Tuning a minibinder against bile acid 7-alpha dehydratase

The target is bile acid 7-alpha dehydratase, a bacterial enzyme of bile acid metabolism. The site spans helices, strands and loops, mixing hydrophobic side chains with polar and charged groups.

Target sequence: MDDIEQIKQLKARYFRFMDTRDWESYRTVFTEDVLFDVRGGAEATRPGTVYDEPALTGRDAAVELISKSMLGMVSAHQGFLPEIEILSSDEARGTWAMTDVLRAVADAPFRTMRGYGHYHETYRRVGGEWKIATLRLTRLLVDVE

Starting binder, 63 residues: MTPEEDAEQLARDLALAEELRAYIAKLERQGLGNPSPFGFWGIAATYLAQVEREIAEIRRRLQ

This is the structural model for those sequences.
Amino acid sequence: MDDIEQIKQLKARYFRFMDTRDWESYRTVFTEDVLFDVRGGAEATRPGTVYDEPALTGRDAAVELISKSMLGMVSAHQGFLPEIEILSSDEARGTWAMTDVLRAVADAPFRTMRGYGHYHETYRRVGGEWKIATLRLTRLLVDVE
Amino acid sequence: MTPEEDAEQLARDLALAEELRAYIAKLERQGLGNPSPFGFWGIAATYLAQVEREIAEIRRRLQ
Repeated sequence: MDDIEQIKQLKARYFRFMDTRDWESYRTVFTEDVLFDVRGGAEATRPGTVYDEPALTGRDAAVELISKSMLGMVSAHQGFLPEIEILSSDEARGTWAMTDVLRAVADAPFRTMRGYGHYHETYRRVGGEWKIATLRLTRLLVDVE
Repeated sequence: MTPEEDAEQLARDLALAEELRAYIAKLERQGLGNPSPFGFWGIAATYLAQVEREIAEIRRRLQ
């Protein structure tokens, strides 16, 4: 399997493990020192609201943030049409169009959030396997109902 | 939209905004102000901003 196909399958696992709440498997998609930056999602989703939080560093911190965010929700995250560039035998980068749908299963004054944007990522080969080394989410559009 | 339809939507939006503010305040009092933009607090805050923009737009049309 070539490197581009391996990276596509890596990103497919990222989505599947997150959306099925398989957090043990989910952590395996990241490098130990991953830079995890979803702050752009916050700014795009809440115009005029600023979270002055630094980007997260570290696999454990990234998994904790996402797992806590998904409590009480059903989710579907999907990526499309990646632009992937292999930079060397152990480095790559990629940009993915993406959508997500989060639906509250607990009582809340909303039912569904739909987001549209991009993942901007770098990948590093570790122990013969491609891993996500940096992940930055940007939003084009968010609808809540 | 007719002015009557705008007034009905405005009433719904004002009620929803108050409900969202109360919900957000409740989460914060319970220590559940999730810093993630994707949790219940973050999504409710996003929704409130969306509703407040719509309110402002409707009010401009009804002036």

All structures and binding outcomes here are computed, not measured. Substitutions are always in the binder, and each variant is compared with its parent, the best design so far.

Leu20→Ala shortens a side chain in the binder's first helix that rests on target Pro109. This binder is predicted to stick about as well as the parent, which stays. Alanine only grazes the proline, so the leucine's contact seems to contribute little.

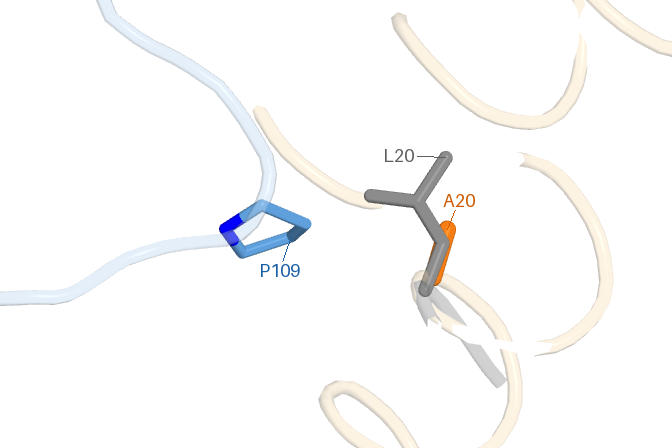
Leu20→Ala beside target Pro109, with the old side chain gray, the new one orange and the target blue. These views use one predicted model apiece and draw its polar contacts as dashes; the text counts only contacts that most of the models share.

Leu16→Phe/Arg53→Glu changes residues that just brush target Pro109 and Pro47, respectively. Predicted affinity is far lower than the parent's. No reliable binding pose emerges, and such marginal contacts do not explain the loss or show which substitution causes it.

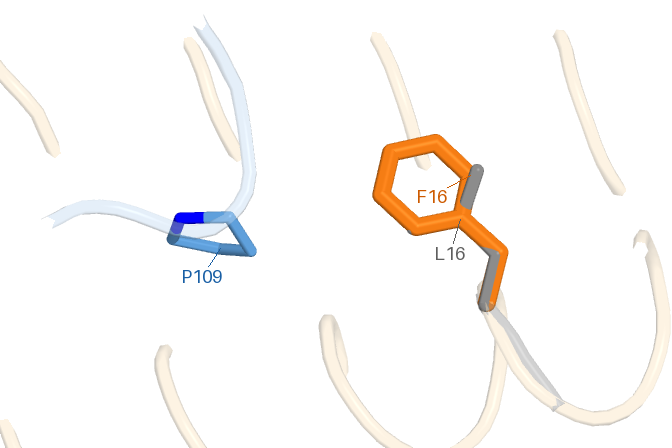
Leu16→Phe near target Pro109, overlaid on the parent's pose.

Ala44→Val/Tyr47→His alters the second helix, where both residues touch target Phe110 and the tyrosine also reaches target Val144 and Glu145. The variant is modelled as a weaker binder. Valine adds target Pro109, but histidine keeps only Val144, and binder Thr46 and Gln50 lose hydrogen bonding. The bulkier valine may shift the helix, though neither change is isolated.

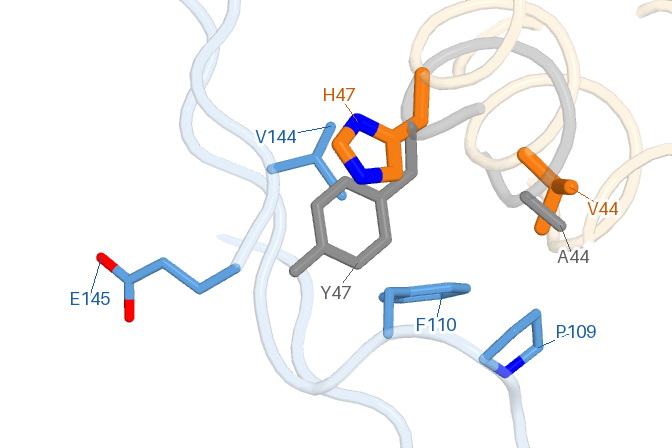
Ala44→Val/Tyr47→His with target Pro109, Phe110, Val144 and Glu145.

Phe40→Tyr adds a hydroxyl to a ring lying among target Gly72, Met73, Ala104, Ala106, Ala108 and Phe110. The prediction classes it as affinity-enhancing, and it becomes the parent. The ring keeps its neighbors and gains hydrogen bonds to the target backbone at Gly72, Val105 and Ala106. Loops often leave backbone groups unpaired, and satisfying them without sacrificing packing probably explains the gain.

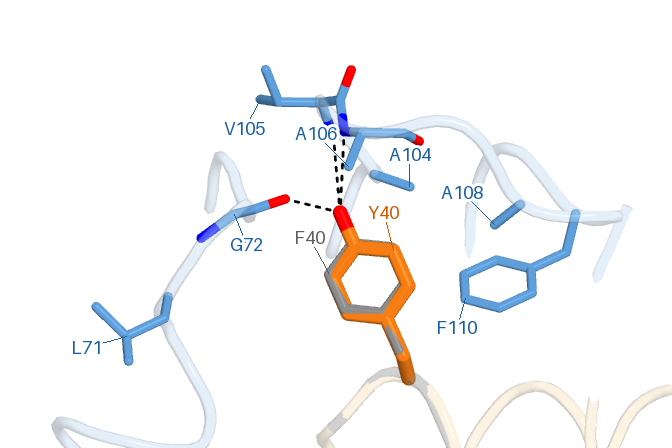
Phe40→Tyr among target Gly72, Ala104, Val105, Ala106 and Phe110.

Tyr40→Val/Tyr47→Ile replaces that hydrogen-bonded ring and the one lying on target Phe110, Val144 and Glu145. The computed complex appears far less stable than the parent's. It has no dependable pose, perhaps because short, branched side chains cannot reach as far as the rings do.

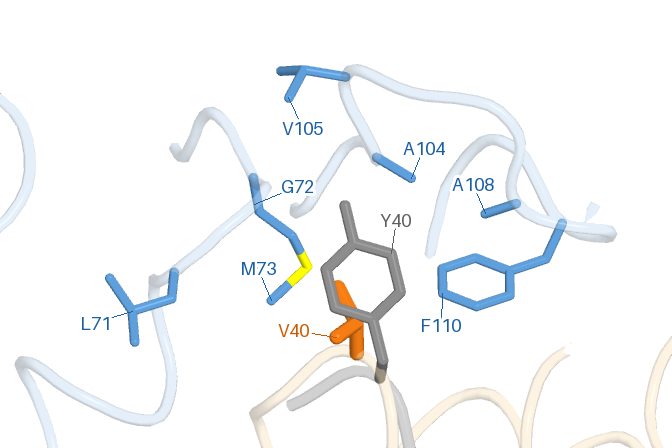
Tyr40→Val with target Gly72, Met73, Val105 and Phe110.

Tyr40→Leu/Trp41→Asp replaces the same backbone-bonded tyrosine, along with a tryptophan that has no lasting target contact in this parent. The binder is expected to hold about as well as the parent, which is retained. Leucine touches only target Met73, aspartate finds no steady partner, and binder Gln50 loses its hydrogen bond. The contacts do not explain why these losses are tolerated.

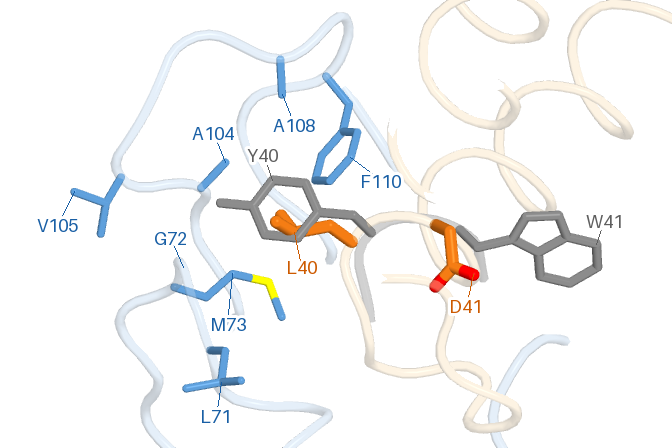
Tyr40→Leu/Trp41→Asp with target Gly72, Met73, Ala104 and Phe110.

Leu20→Phe/Gln50→Asp changes the leucine on target Pro109 and the glutamine bonded to the backbone of target Val144. Computed affinity falls far below the parent's, with no trustworthy pose. Aspartate is shorter and lacks glutamine's hydrogen bond donor, which could matter beside a strand, but crowding by phenylalanine is also possible.

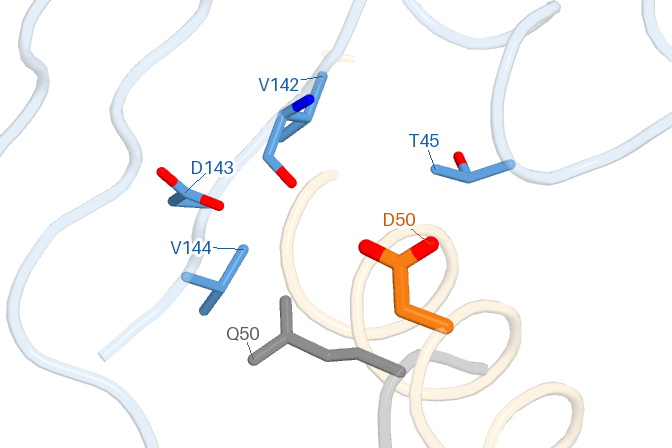
Gln50→Asp near target Thr45, Val142, Asp143 and Val144.

Asn34→Ile changes a binder loop residue with no persistent target contact. The variant behaves as an improved binder in the prediction and is carried forward. Isoleucine lies against target Lys68, presumably using the hydrocarbon part of the lysine. Binder Phe38 also gains target Ile66 and Met70, so the whole loop may sit better, although some second-helix contacts shift or disappear.

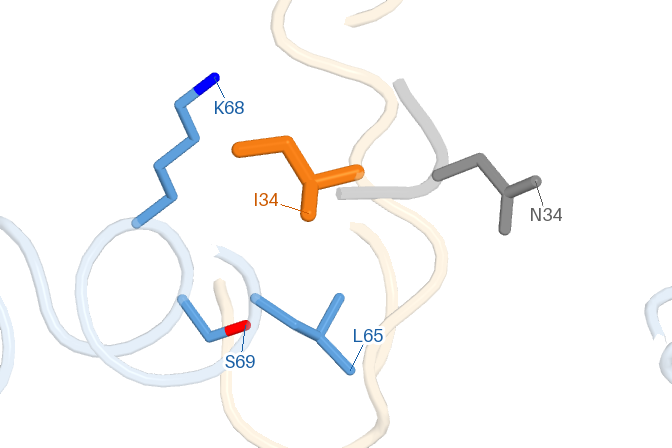
Asn34→Ile near target Leu65, Lys68 and Ser69, with the old binder overlaid on the new pose.

Ser36→Val replaces a loop serine that touches target Leu65 and hydrogen bonds to target Ser69. It is computed to be affinity-reducing. Valine keeps Leu65 and adds target Val38, but the hydrogen bond goes, and binder Phe38 loses target Leu137. Extra hydrophobic contact apparently cannot make up for a well-placed hydroxyl.

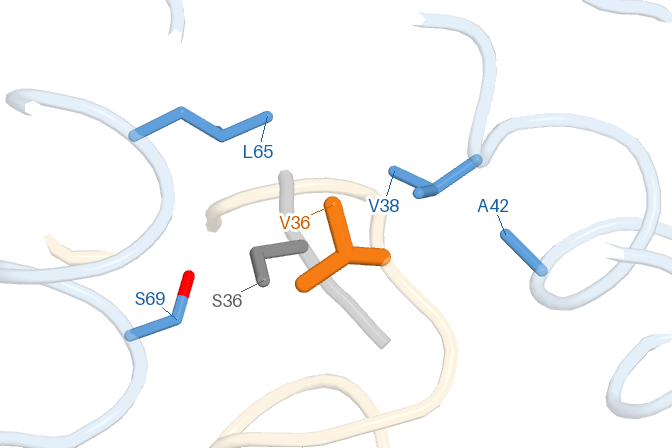
Ser36→Val with target Val38, Ala42, Leu65 and Ser69.

Tyr23→Gln/Phe38→Arg replaces a ring on target Ala108 and Pro109 and another nestled among target Val38, Ile66, Met70, Leu102 and Leu137. The modelled complex looks much less stable than the parent's and has no convincing arrangement. Burying a charge in that hydrophobic pocket is probably costly, though losing the tyrosine could matter as much.

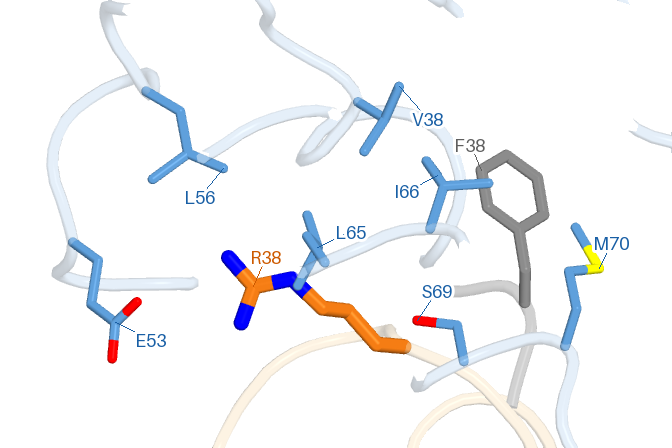
Phe38→Arg overlaid on the parent's pose, near target Val38, Leu65, Ile66 and Met70.

Ile34→Asn/Tyr40→His reverts the residue on target Lys68 and swaps the tyrosine bonded to target Gly72, Val105 and Ala106. This binder is predicted to stick far worse than the parent. Asparagine makes no stable contact, while histidine bonds to the backbone of target Leu71 and packs only against target Met73 and Phe110. Both earlier gains are removed, and both losses likely contribute.

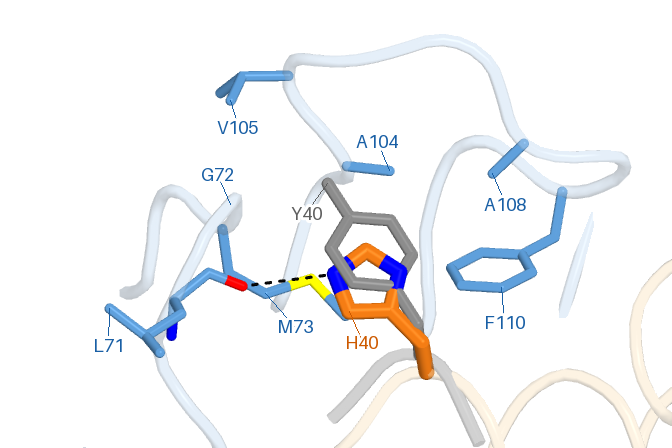
Tyr40→His with target Leu71, Gly72, Met73 and Phe110.

Tyr47→Ala/Ala49→Gly trims the ring on target Phe110 and Val144, plus an alanine with no regular target partner. Predicted affinity is about the same, and the parent stays. Binder Ala47 still touches target Val144, suggesting that the large ring is dispensable in this setting.

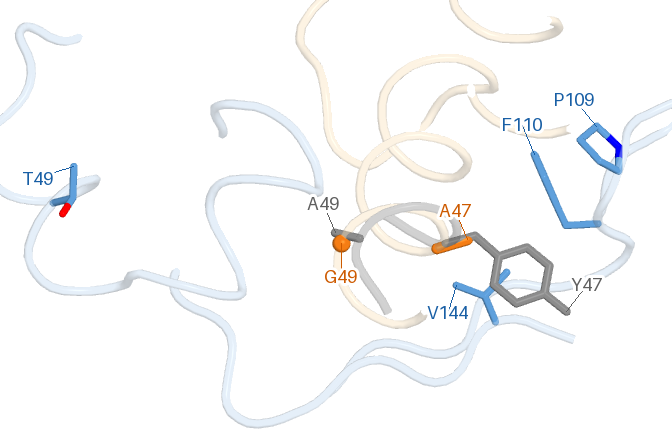
Tyr47→Ala/Ala49→Gly with target Thr49, Pro109, Phe110 and Val144.

Thr46→Asp puts a charge where the parent's threonine touches target Val142. The variant is modelled as roughly equivalent to the parent and is not kept. Aspartate hydrogen bonds to target Thr45 and forms a salt bridge with target Arg46, while binder Pro37 loses target Gly41 and Ala42. The cost of stripping water from the charges may cancel the benefit of pairing them.

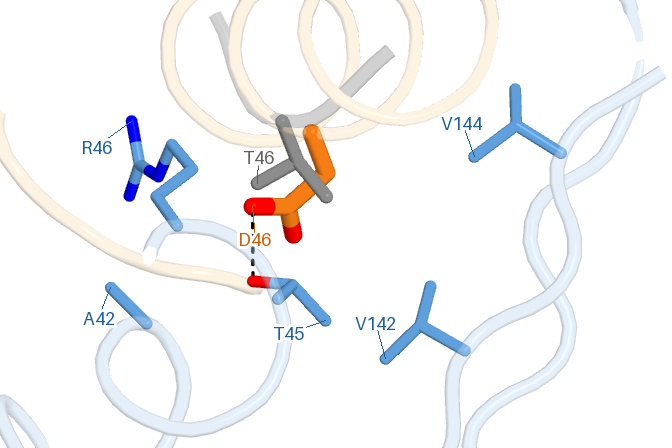
Thr46→Asp beside target Thr45, Arg46 and Val142.

Pro37→Ile replaces the loop proline resting on target Val38, Gly41 and Ala42. The prediction classes it as affinity-reducing. Isoleucine keeps Gly41 and reaches target Arg139 but loses the others. Proline also restricts the backbone, so it may help hold the loop in shape for neighboring binder Phe38.

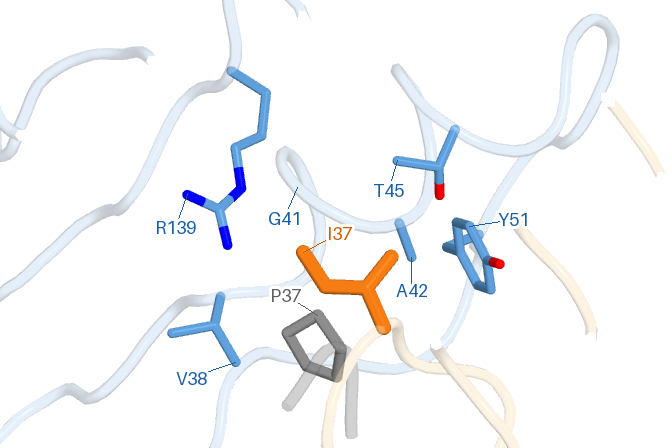
Pro37→Ile with target Val38, Gly41, Ala42 and Arg139.

Tyr23→Ile changes only the first-helix ring on target Ala108 and Pro109. The computed complex appears far less stable than the parent's, and no credible pose is found. Aromatic faces stack well against proline, and a branched aliphatic side chain probably cannot reproduce that fit.

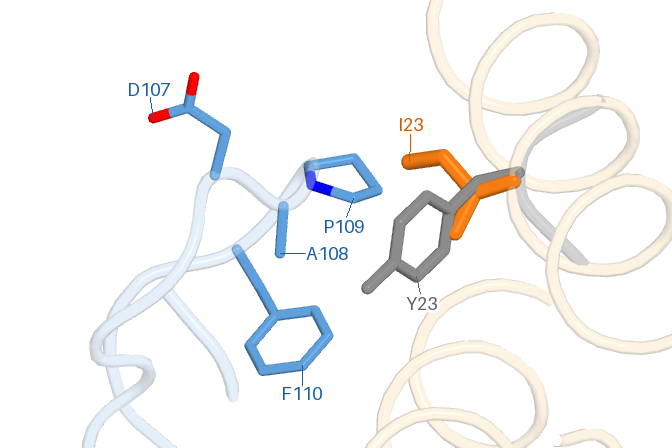
Tyr23→Ile overlaid on the parent's pose, beside target Asp107, Ala108, Pro109 and Phe110.

Ala45→Leu/Thr46→Asp enlarges an alanine with no steady target contact and again replaces the threonine on target Val142. The binder is predicted to stick better than the parent and takes its place. Leucine lies against target Arg46, while aspartate forms a salt bridge with that arginine, hydrogen bonds to target Thr45 and touches Val142. Since aspartate alone is neutral, leucine seems to make the difference, either through its own packing or by sheltering the charge pair.

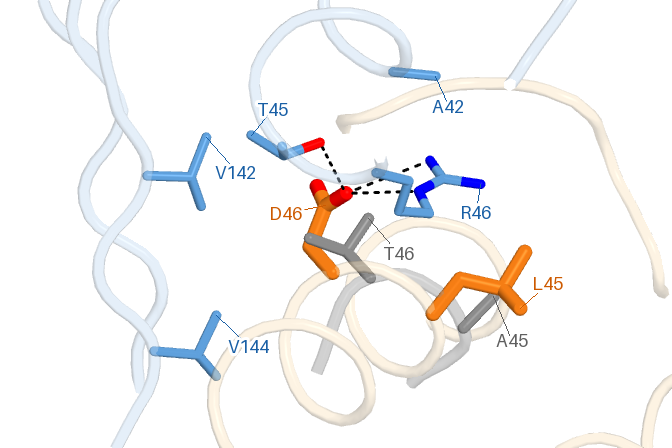
Ala45→Leu/Thr46→Asp with target Thr45, Arg46 and Val142.

Pro37→Lys/Leu45→Tyr replaces the proline on target Val38 and the new leucine on target Arg46. Expected affinity is far lower than the parent's, and the pose is too uncertain to read. A looser loop, a positive charge near target arginines or an oversized ring could each be responsible.

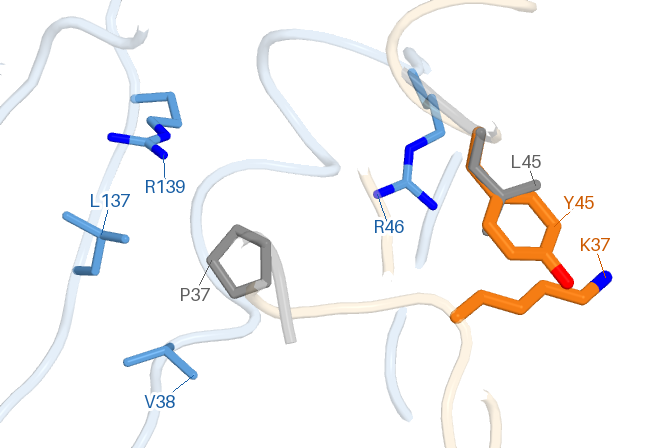
Pro37→Lys/Leu45→Tyr overlaid on the parent's pose, with target Val38, Arg46, Leu137 and Arg139.

Ala44→Ser/Tyr47→Ala changes an alanine that skims target Phe110 and the tyrosine on target Phe110, Val144 and Glu145. The variant is modelled as a weaker binder than the parent. Serine still only skims Phe110, and alanine retains just Val144. Tyr47→Ala is tolerated alongside Ala49→Gly, so a polar serine beside the target's ring is the suspect, though the parent has also changed since that comparison.

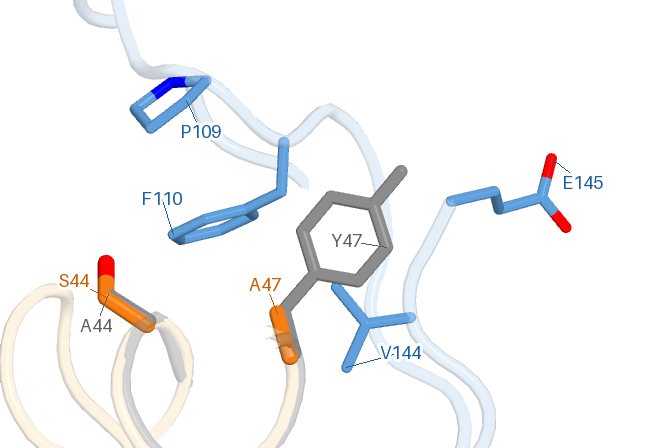
Ala44→Ser/Tyr47→Ala with target Pro109, Phe110, Val144 and Glu145.

The best design overall carries Asn34→Ile/Phe40→Tyr/Ala45→Leu/Thr46→Asp. It is predicted to bind far better than the starting design, and its interface is modelled with confidence.

Final sequence: MTPEEDAEQLARDLALAEELRAYIAKLERQGLGIPSPFGYWGIALDYLAQVEREIAEIRRRLQ

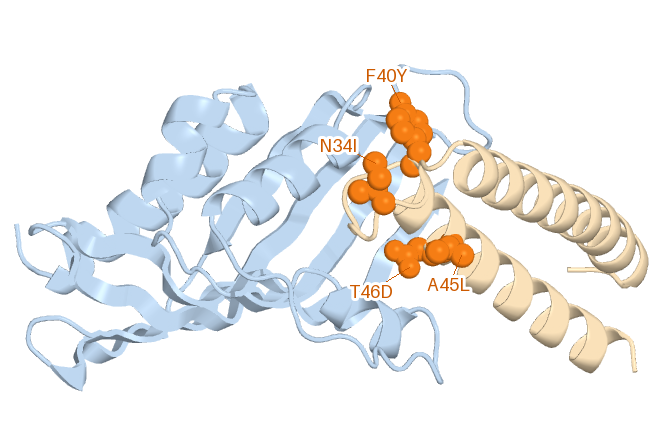
The final complex, with the target pale blue, the binder pale orange and side chains that differ from the start as orange spheres.

Against this target, the predictions favor a binder anchored by aromatic rings: Tyr23 on target Ala108 and Pro109, Phe38 in the hydrophobic pocket around target Ile66, Met70 and Leu137, and Tyr40 where its hydroxyl reaches the target's loop backbone. Single substitutions support both tyrosines, although leucine at 40 is tolerated together with binder Asp41. The case for Phe38 rests mainly on its contacts.

In the binder's loop, they favor hydrophobic Ile34 against target Lys68, a small hydroxyl at 36 for target Ser69, and proline at 37. In the second helix, they favor Leu45 with Asp46 around target Arg46, while binder positions 20 and 47 can accept alanine in some settings. The changes to avoid are branched aliphatic replacements for binder Tyr23, Ser36 or Pro37. On the less certain evidence of paired substitutions, it is also safer to keep charge out of binder position 38, leave Ala44 small and nonpolar, and retain Gln50 to bond with the target's strand backbone.